An exposed strand rich in arginine and a helix that mixes greasy side chains with acidic ones make an awkward pair: a binder has to deal with backbone hydrogen bonds, a hydrophobic surface and both signs of charge. That was the problem posed by this site on gluconokinase from Actinomycetota, and the candidate was a 68-residue minibinder. Every structure and binding effect here came from computer prediction, and none was measured.

Target sequence: MRLRRAGAADPAGRTSILVVIGPAGSGKSTVAAALADELGWRFEDADALHSPDALDKIAAGEPLTEADRAPWLARVADVIDGALDQAGSLVIACSALRRAYRDELRRPAVEFIHLGVPEAQLAERLRTREAHFAGPEILASQLEIFEPLEPHERGLTVDGALAAADVVDSILASLVLSA

Starting binder: MIRRIRVEVDPEDVRNSEGLAKAFREARRKGYTNFDVFVDDDGRHYLVFFDKDGEPAMIVQYIPASQR

Co-folded model of the target and the binder:
Amino acid sequence: MRLRRAGAADPAGRTSILVVIGPAGSGKSTVAAALADELGWRFEDADALHSPDALDKIAAGEPLTEADRAPWLARVADVIDGALDQAGSLVIACSALRRAYRDELRRPAVEFIHLGVPEAQLAERLRTREAHFAGPEILASQLEIFEPLEPHERGLTVDGALAAADVVDSILASLVLSA
Amino acid sequence: MIRRIRVEVDPEDVRNSEGLAKAFREARRKGYTNFDVFVDDDGRHYLVFFDKDGEPAMIVQYIPASQR
């Protein structure tokens, strides 16, 4: 009896881009970075792709508008397309909370991973972490616009309330199982 | 080449995401840094974890979602 290798660079089969989504306090950047490390993939934080003006708003606790988001989403899409053009793999943390935002990023090789965290726990995490740019006002506005992953969207929701390492293990398990 | 490994998780745990998540957690606690998936000639699927020397250290059989 002999084992055959299914594939080292793409444990989810045809997926080569993982977009980790969640509101402020979800831990999406921490989880995405750790996930990328476990997979041997590149990591990008989409919050770093905001314009200087949008970054100033985030730092001041001011919610972003659709006018702020449109050029940002275009830059995130460019990063994804750049990775695909080079046959590369990527994990990106992105608060693509509306279906329309996810549609701007959707490609055949893209899978969305939503970190499900109860609102009370999100608020508690933000209250106790001073290093976060996003405050309670940003969280409130994000929760108002948040649209859960729809059944036909290629993606999965995981328990983001777990410790980050356990969240990563849950994601990896789901990707292995669905591949 | 994969050598046979005697470390296994509960067979019921290997049938779902919770069981595979436990395998990842145990591998992390044991310091296994790499993993891969393999399919044998009979179509059975295995998640294999490797130690620091690149030797198979833990193997878990599972049923992929497509075969349920």

At the start, the binder's third strand paired with the target's backbone at Arg4 and Ala6. The binder's first helix laid Leu20 and Phe24 against the target helix running from Asp169 to Leu177. Each variant made a few substitutions in the running best, which was initially this design.

The first variant combined Leu47→Phe and Tyr62→Phe. Leu47 had grazed the target's Val176, while Tyr62 had rested on Val176 and Leu177. The pair left the binder a much weaker one in the prediction. No reliable pose emerged, so the extra bulk at 47 could not be separated from the missing hydroxyl at 62.

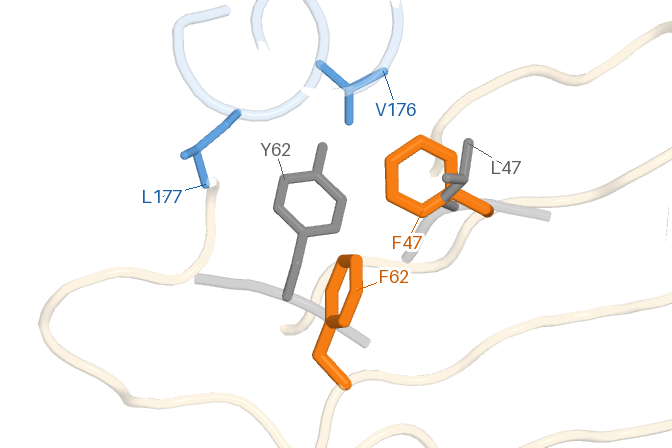
Leu47→Phe and Tyr62→Phe laid onto the earlier pose near target Val176 and Leu177, with old side chains gray, new ones orange and target residues blue. Dashes in these pictures mark polar contacts in a single prediction; a bond that most other predictions lack is treated as absent in the text.

Next came Arg4→Glu and Ala65→Glu. The binder's Arg4, in its first strand, had no stable partner, and Ala65, in the tail, made a backbone hydrogen bond to target Leu177. Applied to the running best, these substitutions favored predicted binding, and both were carried forward. Glu65 kept the hydrogen bond and added packing on target Leu177 and Ser178, while Glu4 brushed target Arg2, Leu3 and Arg4. Replacing a positive charge with a negative one beside those arginines plausibly helped, as might the added packing.

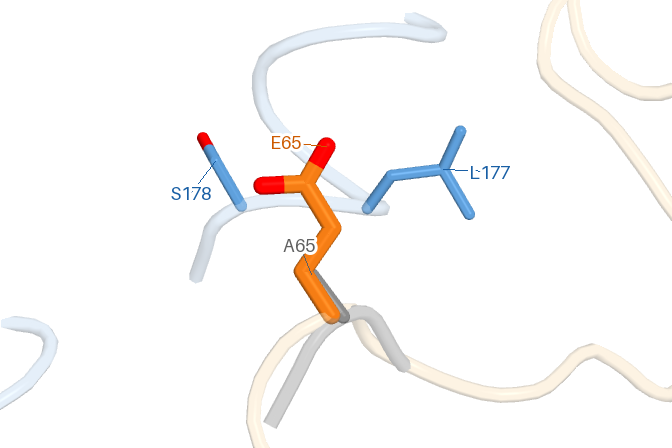
Ala65→Glu beside target Leu177 and Ser178.

Glu4→Phe was paired with Tyr46→Thr, which replaced a fourth-strand ring lying on target Met1 and Leu3. When they were introduced, what we saw was far looser predicted binding. Neither new residue held a contact, and the pose shifted. Threonine was probably too short to cover that hydrophobic patch, and phenylalanine offered the arginines no countercharge.

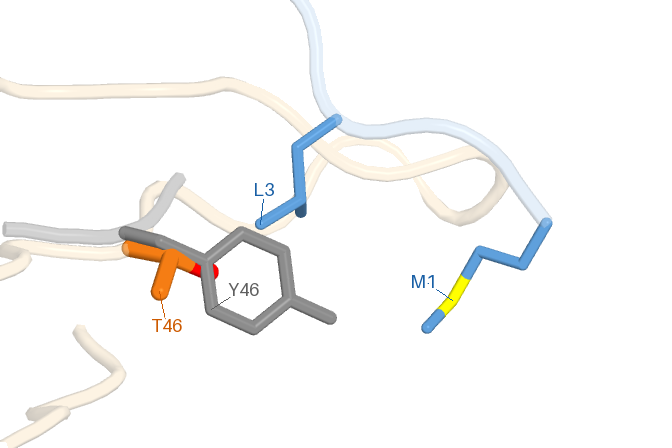
Tyr46→Thr beside target Met1 and Leu3.

Val9→Gln and Phe38→Asp changed a loop residue that skimmed target Met1 and a third-strand ring lying across target Leu3, Arg4 and Arg5. They left a far weaker binder in the model. Both positions lost contact, the binder moved, and its Val39 gave up a backbone hydrogen bond to target Arg4. Even among arginines, position 38 seemed to need a broad packing surface more than a negative charge.

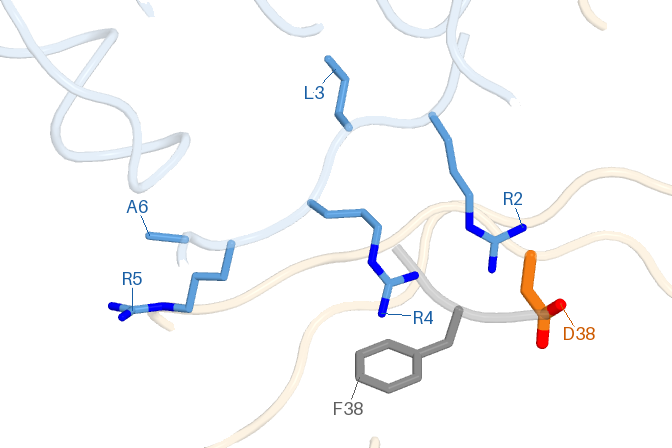
Phe38→Asp beside the target strand from Arg2 to Ala6.

Another variant combined Glu4→Met, Phe24→Lys and Ile59→Phe. Glu4 lay lightly against the target strand, Ile59 barely reached target Met1, and Phe24 covered target Asp169, Leu172, Ala173 and Val176. Applied to the running best, the set strongly disfavored predicted binding. The model found no convincing pose. Putting a charge on a largely hydrophobic patch made Lys24 a suspect, though either companion could have contributed.

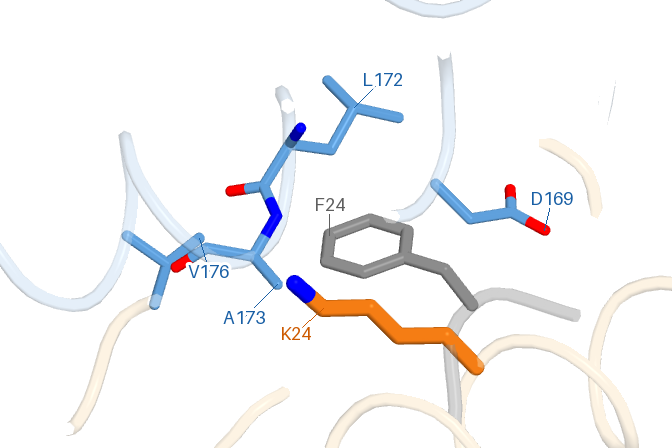
Phe24→Lys laid onto the earlier pose beside target Asp169, Leu172, Ala173 and Val176.

Glu4→Lys reversed the charge next to the target strand, and Arg28→Tyr replaced a helix residue that formed a salt bridge with target Asp169. With both introduced, the computed binding was much looser. There was no dependable pose to inspect, but charge offered a likely explanation: a cation had been added near arginines and another removed near acids.

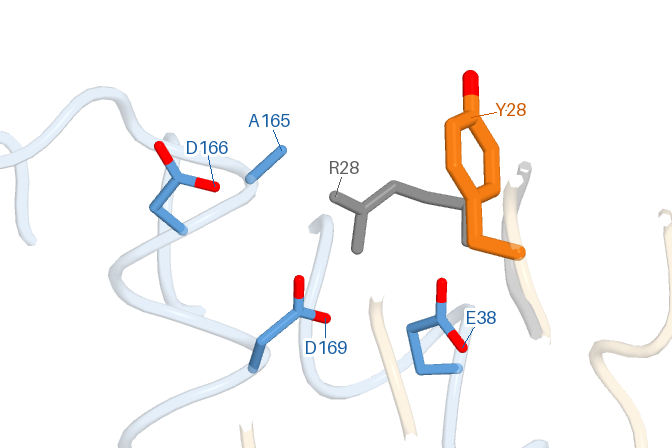
Arg28→Tyr laid onto the earlier pose near target Glu38, Ala165, Asp166 and Asp169.

Ile5→Gln, Phe24→Ile and Phe35→Lys followed. Ile5 had packed on target Leu3 and hydrogen-bonded to its backbone, Phe24 sat on the target helix, and Phe35 grazed target Glu38, Leu39 and Leu172. The trio left the binder with weaker predicted affinity. Gln5 lost its hold, and Ile24 no longer reached target Val176. Lys35 gained a salt bridge with target Glu38, which apparently did not make up for those losses.

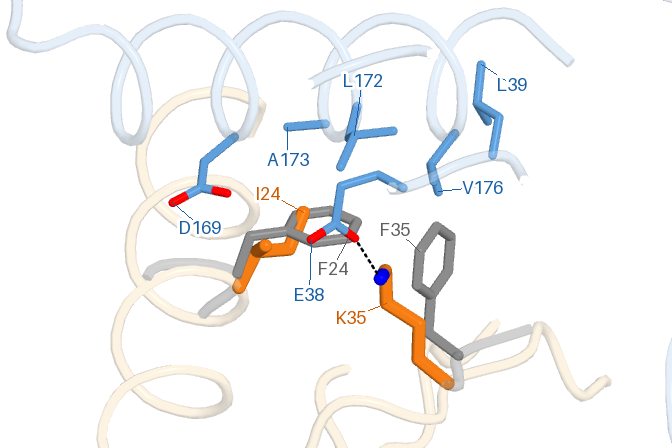
Phe24→Ile and Phe35→Lys among target Glu38, Leu39, Asp169, Leu172, Ala173 and Val176.

Phe24→Tyr and Phe35→Leu altered the same two rings, one seated on the target helix and one at its fringe. Applied to the running best, they heavily disfavored binding in the model. No trustworthy pose remained. Burying a tyrosine hydroxyl without a partner may have been costly, but Leu35 could not be ruled out.

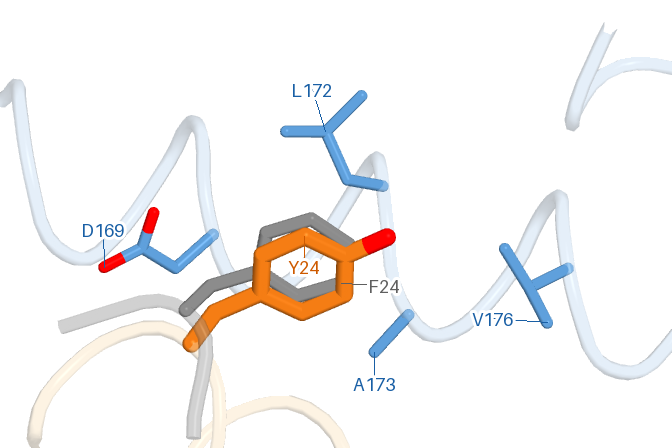
Phe24→Tyr beside target Asp169, Leu172, Ala173 and Val176.

Arg3→Trp and Asp36→Gln both concerned the target's Arg5. The binder's Arg3 made a backbone hydrogen bond to it, while Asp36 packed against it and formed a salt bridge. Introducing them gave far looser predicted binding. Trp3 packed on target Leu3 instead, and Gln36 retained only a hydrogen bond to Arg5. Loosening both attachments to one arginine was a plausible cause.

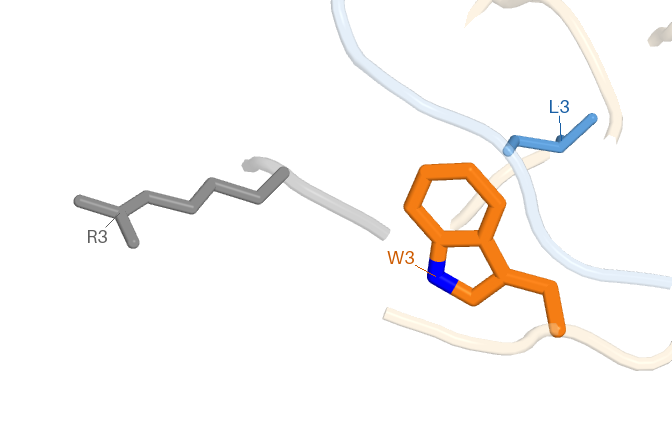
Arg3→Trp near target Leu3, with the old binder laid onto the new pose.

Ser17→Ile, Arg28→His and Tyr62→Ile came together. Ser17 had brushed target Ala173 and Leu177, Arg28 had paired with target Asp169, and Tyr62 had leaned on target Val176. They left what was predicted to be a much weaker binder, with no settled pose. Histidine is shorter than arginine and mostly neutral, so it probably could not sustain the salt bridge, although any of the three might have been responsible.

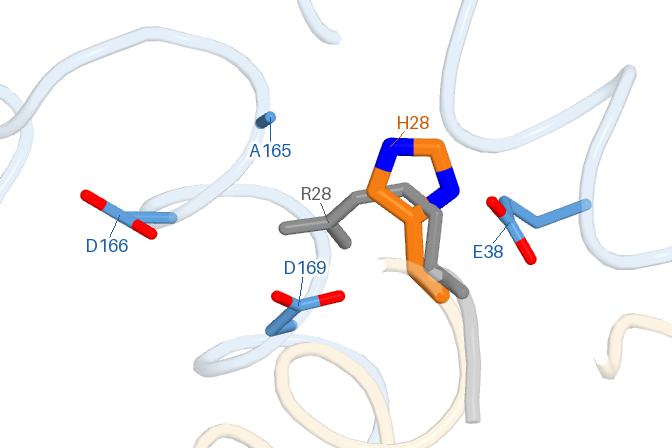
Arg28→His laid onto the earlier pose near target Glu38, Ala165, Asp166 and Asp169.

Ser17→Lys was combined with Val37→Thr and Phe38→Tyr. Ser17 sat at the edge of the helix contact, Val37 packed on target Ala6 and bonded to its backbone, and Phe38 spanned target Leu3 to Arg5. Applied to the running best, the set favored modelled binding, and all three were carried forward. Lys17 hydrogen-bonded to target Ser174 and packed on Leu177. Thr37 kept only the backbone bond, and Tyr38 preserved the ring's packing. Lysine's long stem and polar tip seemed well suited to this rim, though its contribution was never isolated.

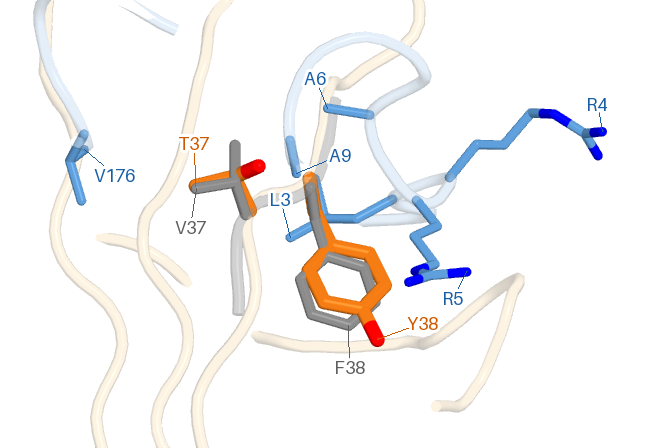
Val37→Thr and Phe38→Tyr near target Leu3 to Ala6, Ala9 and Val176.

Then came Met1→Trp, Arg6→Phe and Phe24→Leu. The binder's Met1 had rested on target Arg5, its Arg6 had skimmed target Met1 and Arg2, and Phe24 had covered target Asp169, Leu172 and Val176. With these introduced, we saw looser computed binding. Trp1 settled on target Arg2 to Arg4, Phe6 held nothing, and Leu24 traded Val176 for Ala173. The binder's Arg3, Ile5 and Val7 also lost their backbone hydrogen bonds to the target, so disrupted strand pairing may have mattered as much as the smaller side chain at 24.

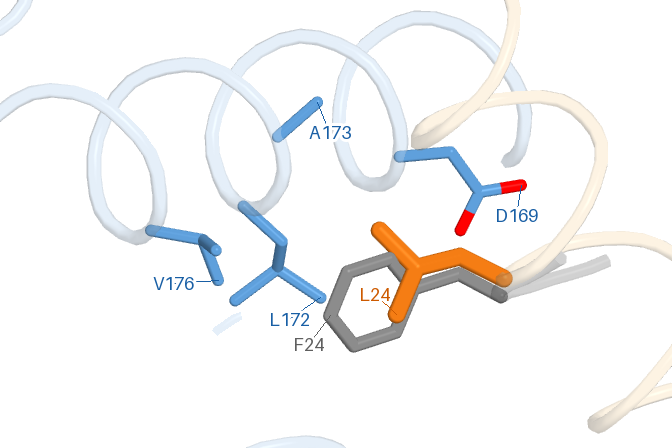
Phe24→Leu beside target Asp169, Leu172, Ala173 and Val176.

Arg3→Asp and Val39→Phe changed two residues bonded to the target's backbone, at Arg5 and Arg4 respectively. Val39 also packed on target Ala6. The pair left the binder weaker by prediction. Locally things looked good, as Asp3 added a salt bridge with Arg5 and Phe39 spread over Arg4 to Ala6. Elsewhere, however, the binder's Lys17 lost its bond to target Ser174, its Phe24 left target Asp169, and its Arg28 lost a salt bridge with target Glu38. Gains on the strand may have come at the helix's expense.

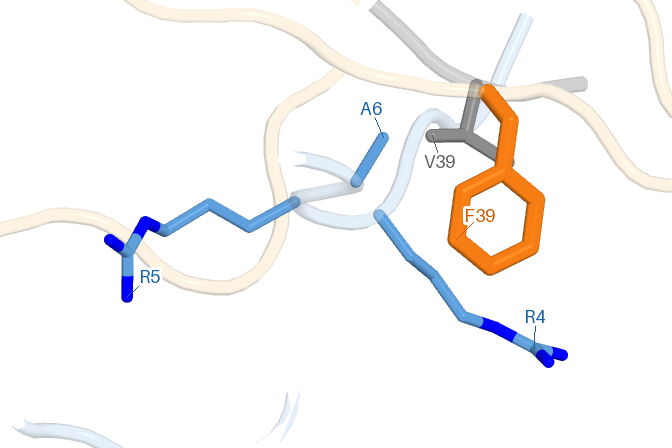
Val39→Phe beside target Arg4, Arg5 and Ala6.

Phe35→Gln and Asp36→Glu replaced the ring grazing target Glu38, Leu39 and Leu172 and the acid paired with target Arg5. Applied to the running best, they disfavored predicted binding. Gln35 made no lasting contact. Glu36 kept the salt bridge, but neither it nor the binder's Met1 still packed on Arg5, suggesting that fit mattered there as well as charge.

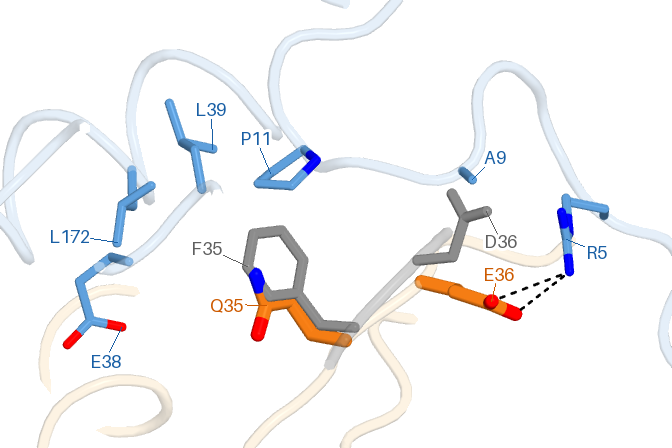
Phe35→Gln and Asp36→Glu among target Arg5, Ala9, Pro11, Glu38, Leu39 and Leu172.

Asp36→Lys changed that same partner of target Arg5, while Val39→Asp changed the residue against target Arg4 and Ala6. On introducing them, we saw looser binding in the model. Lys36 still packed on Arg5 but brought like charges together, the likeliest cost. Asp39 kept valine's contacts without gaining a salt bridge.

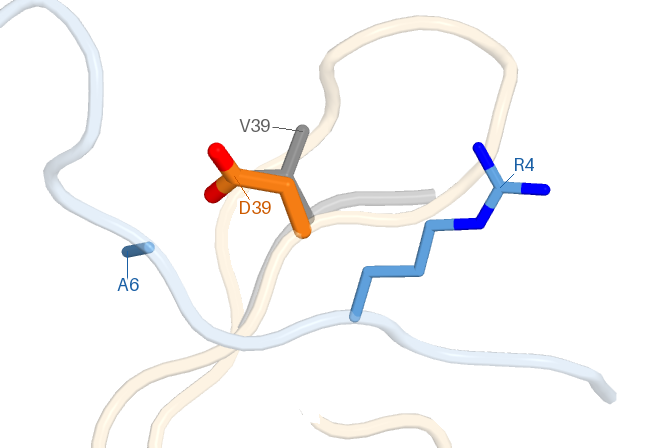
Val39→Asp beside target Arg4 and Ala6.

Arg3→Asn, Val7→Phe and Asp41→Phe were tried as a set. The binder's Arg3 had bonded to the backbone of target Arg5, Val7 had bonded to target Met1 and packed on Leu3, and Asp41 had barely met target Arg2. They left an about equally good binder in the prediction, and the running best was retained. Asn3 now bonded to target Leu3 and the binder's Ile5 to target Met1, while both new rings made only glancing contact. The first strand appeared to have slid by two residues, exchanging one pairing for a comparable one.

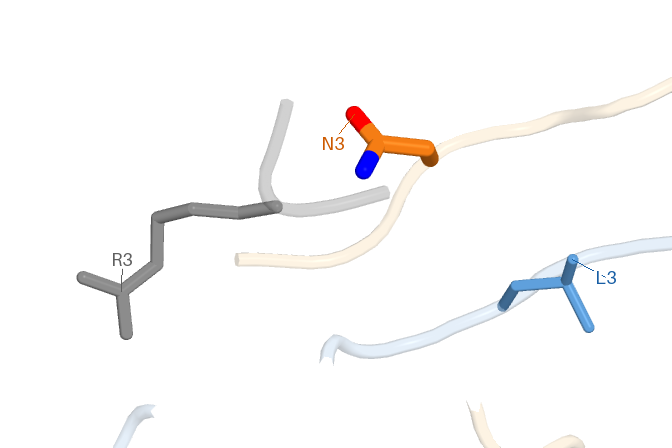
Arg3→Asn near target Leu3, with the old binder laid onto the new pose.

The best design overall carried Arg4→Glu, Ser17→Lys, Val37→Thr, Phe38→Tyr and Ala65→Glu. It was predicted to bind far better than the start, with a confidently modelled interface.

Final binder: MIREIRVEVDPEDVRNKEGLAKAFREARRKGYTNFDTYVDDDGRHYLVFFDKDGEPAMIVQYIPESQR

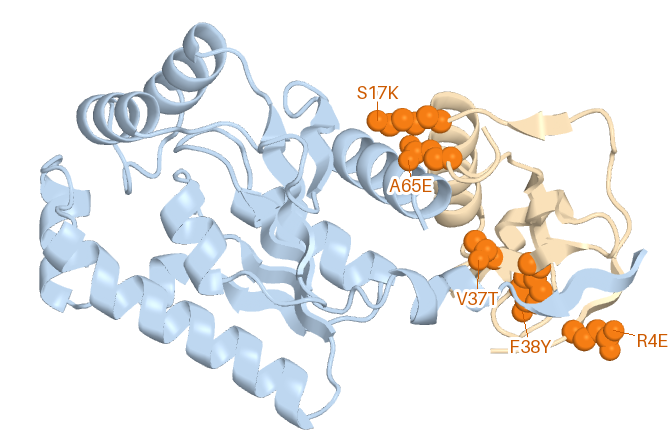
The final complex, with the target pale blue, the binder pale orange and side chains that differ from the start as orange spheres.

Because substitutions always came in groups, the lessons for single positions were inferences. Along the target strand, the predictions favored backbone pairing from both sides, through binder positions 3, 5 and 7 and through 37 and 39. They favored hydrophobic cover for target Leu3 from Ile5 and aromatic rings at 38 and 46, with Glu4 facing target Arg2 and the short acid Asp36 facing target Arg5.

On the target helix, they favored a hydrophobic core of binder Leu20, Phe24 and Tyr62, with Arg25 and Arg28 meeting the target's acids Asp166, Asp169 and Glu38. Long side chains with polar tips, Lys17 and Glu65, suited the rim around target Leu177. The moves to avoid, by these predictions, were replacing Phe24 or Arg28, shrinking the rings at 38 and 46, putting positive charge at 4 or 36, and adding contacts in one place while unseating those in another.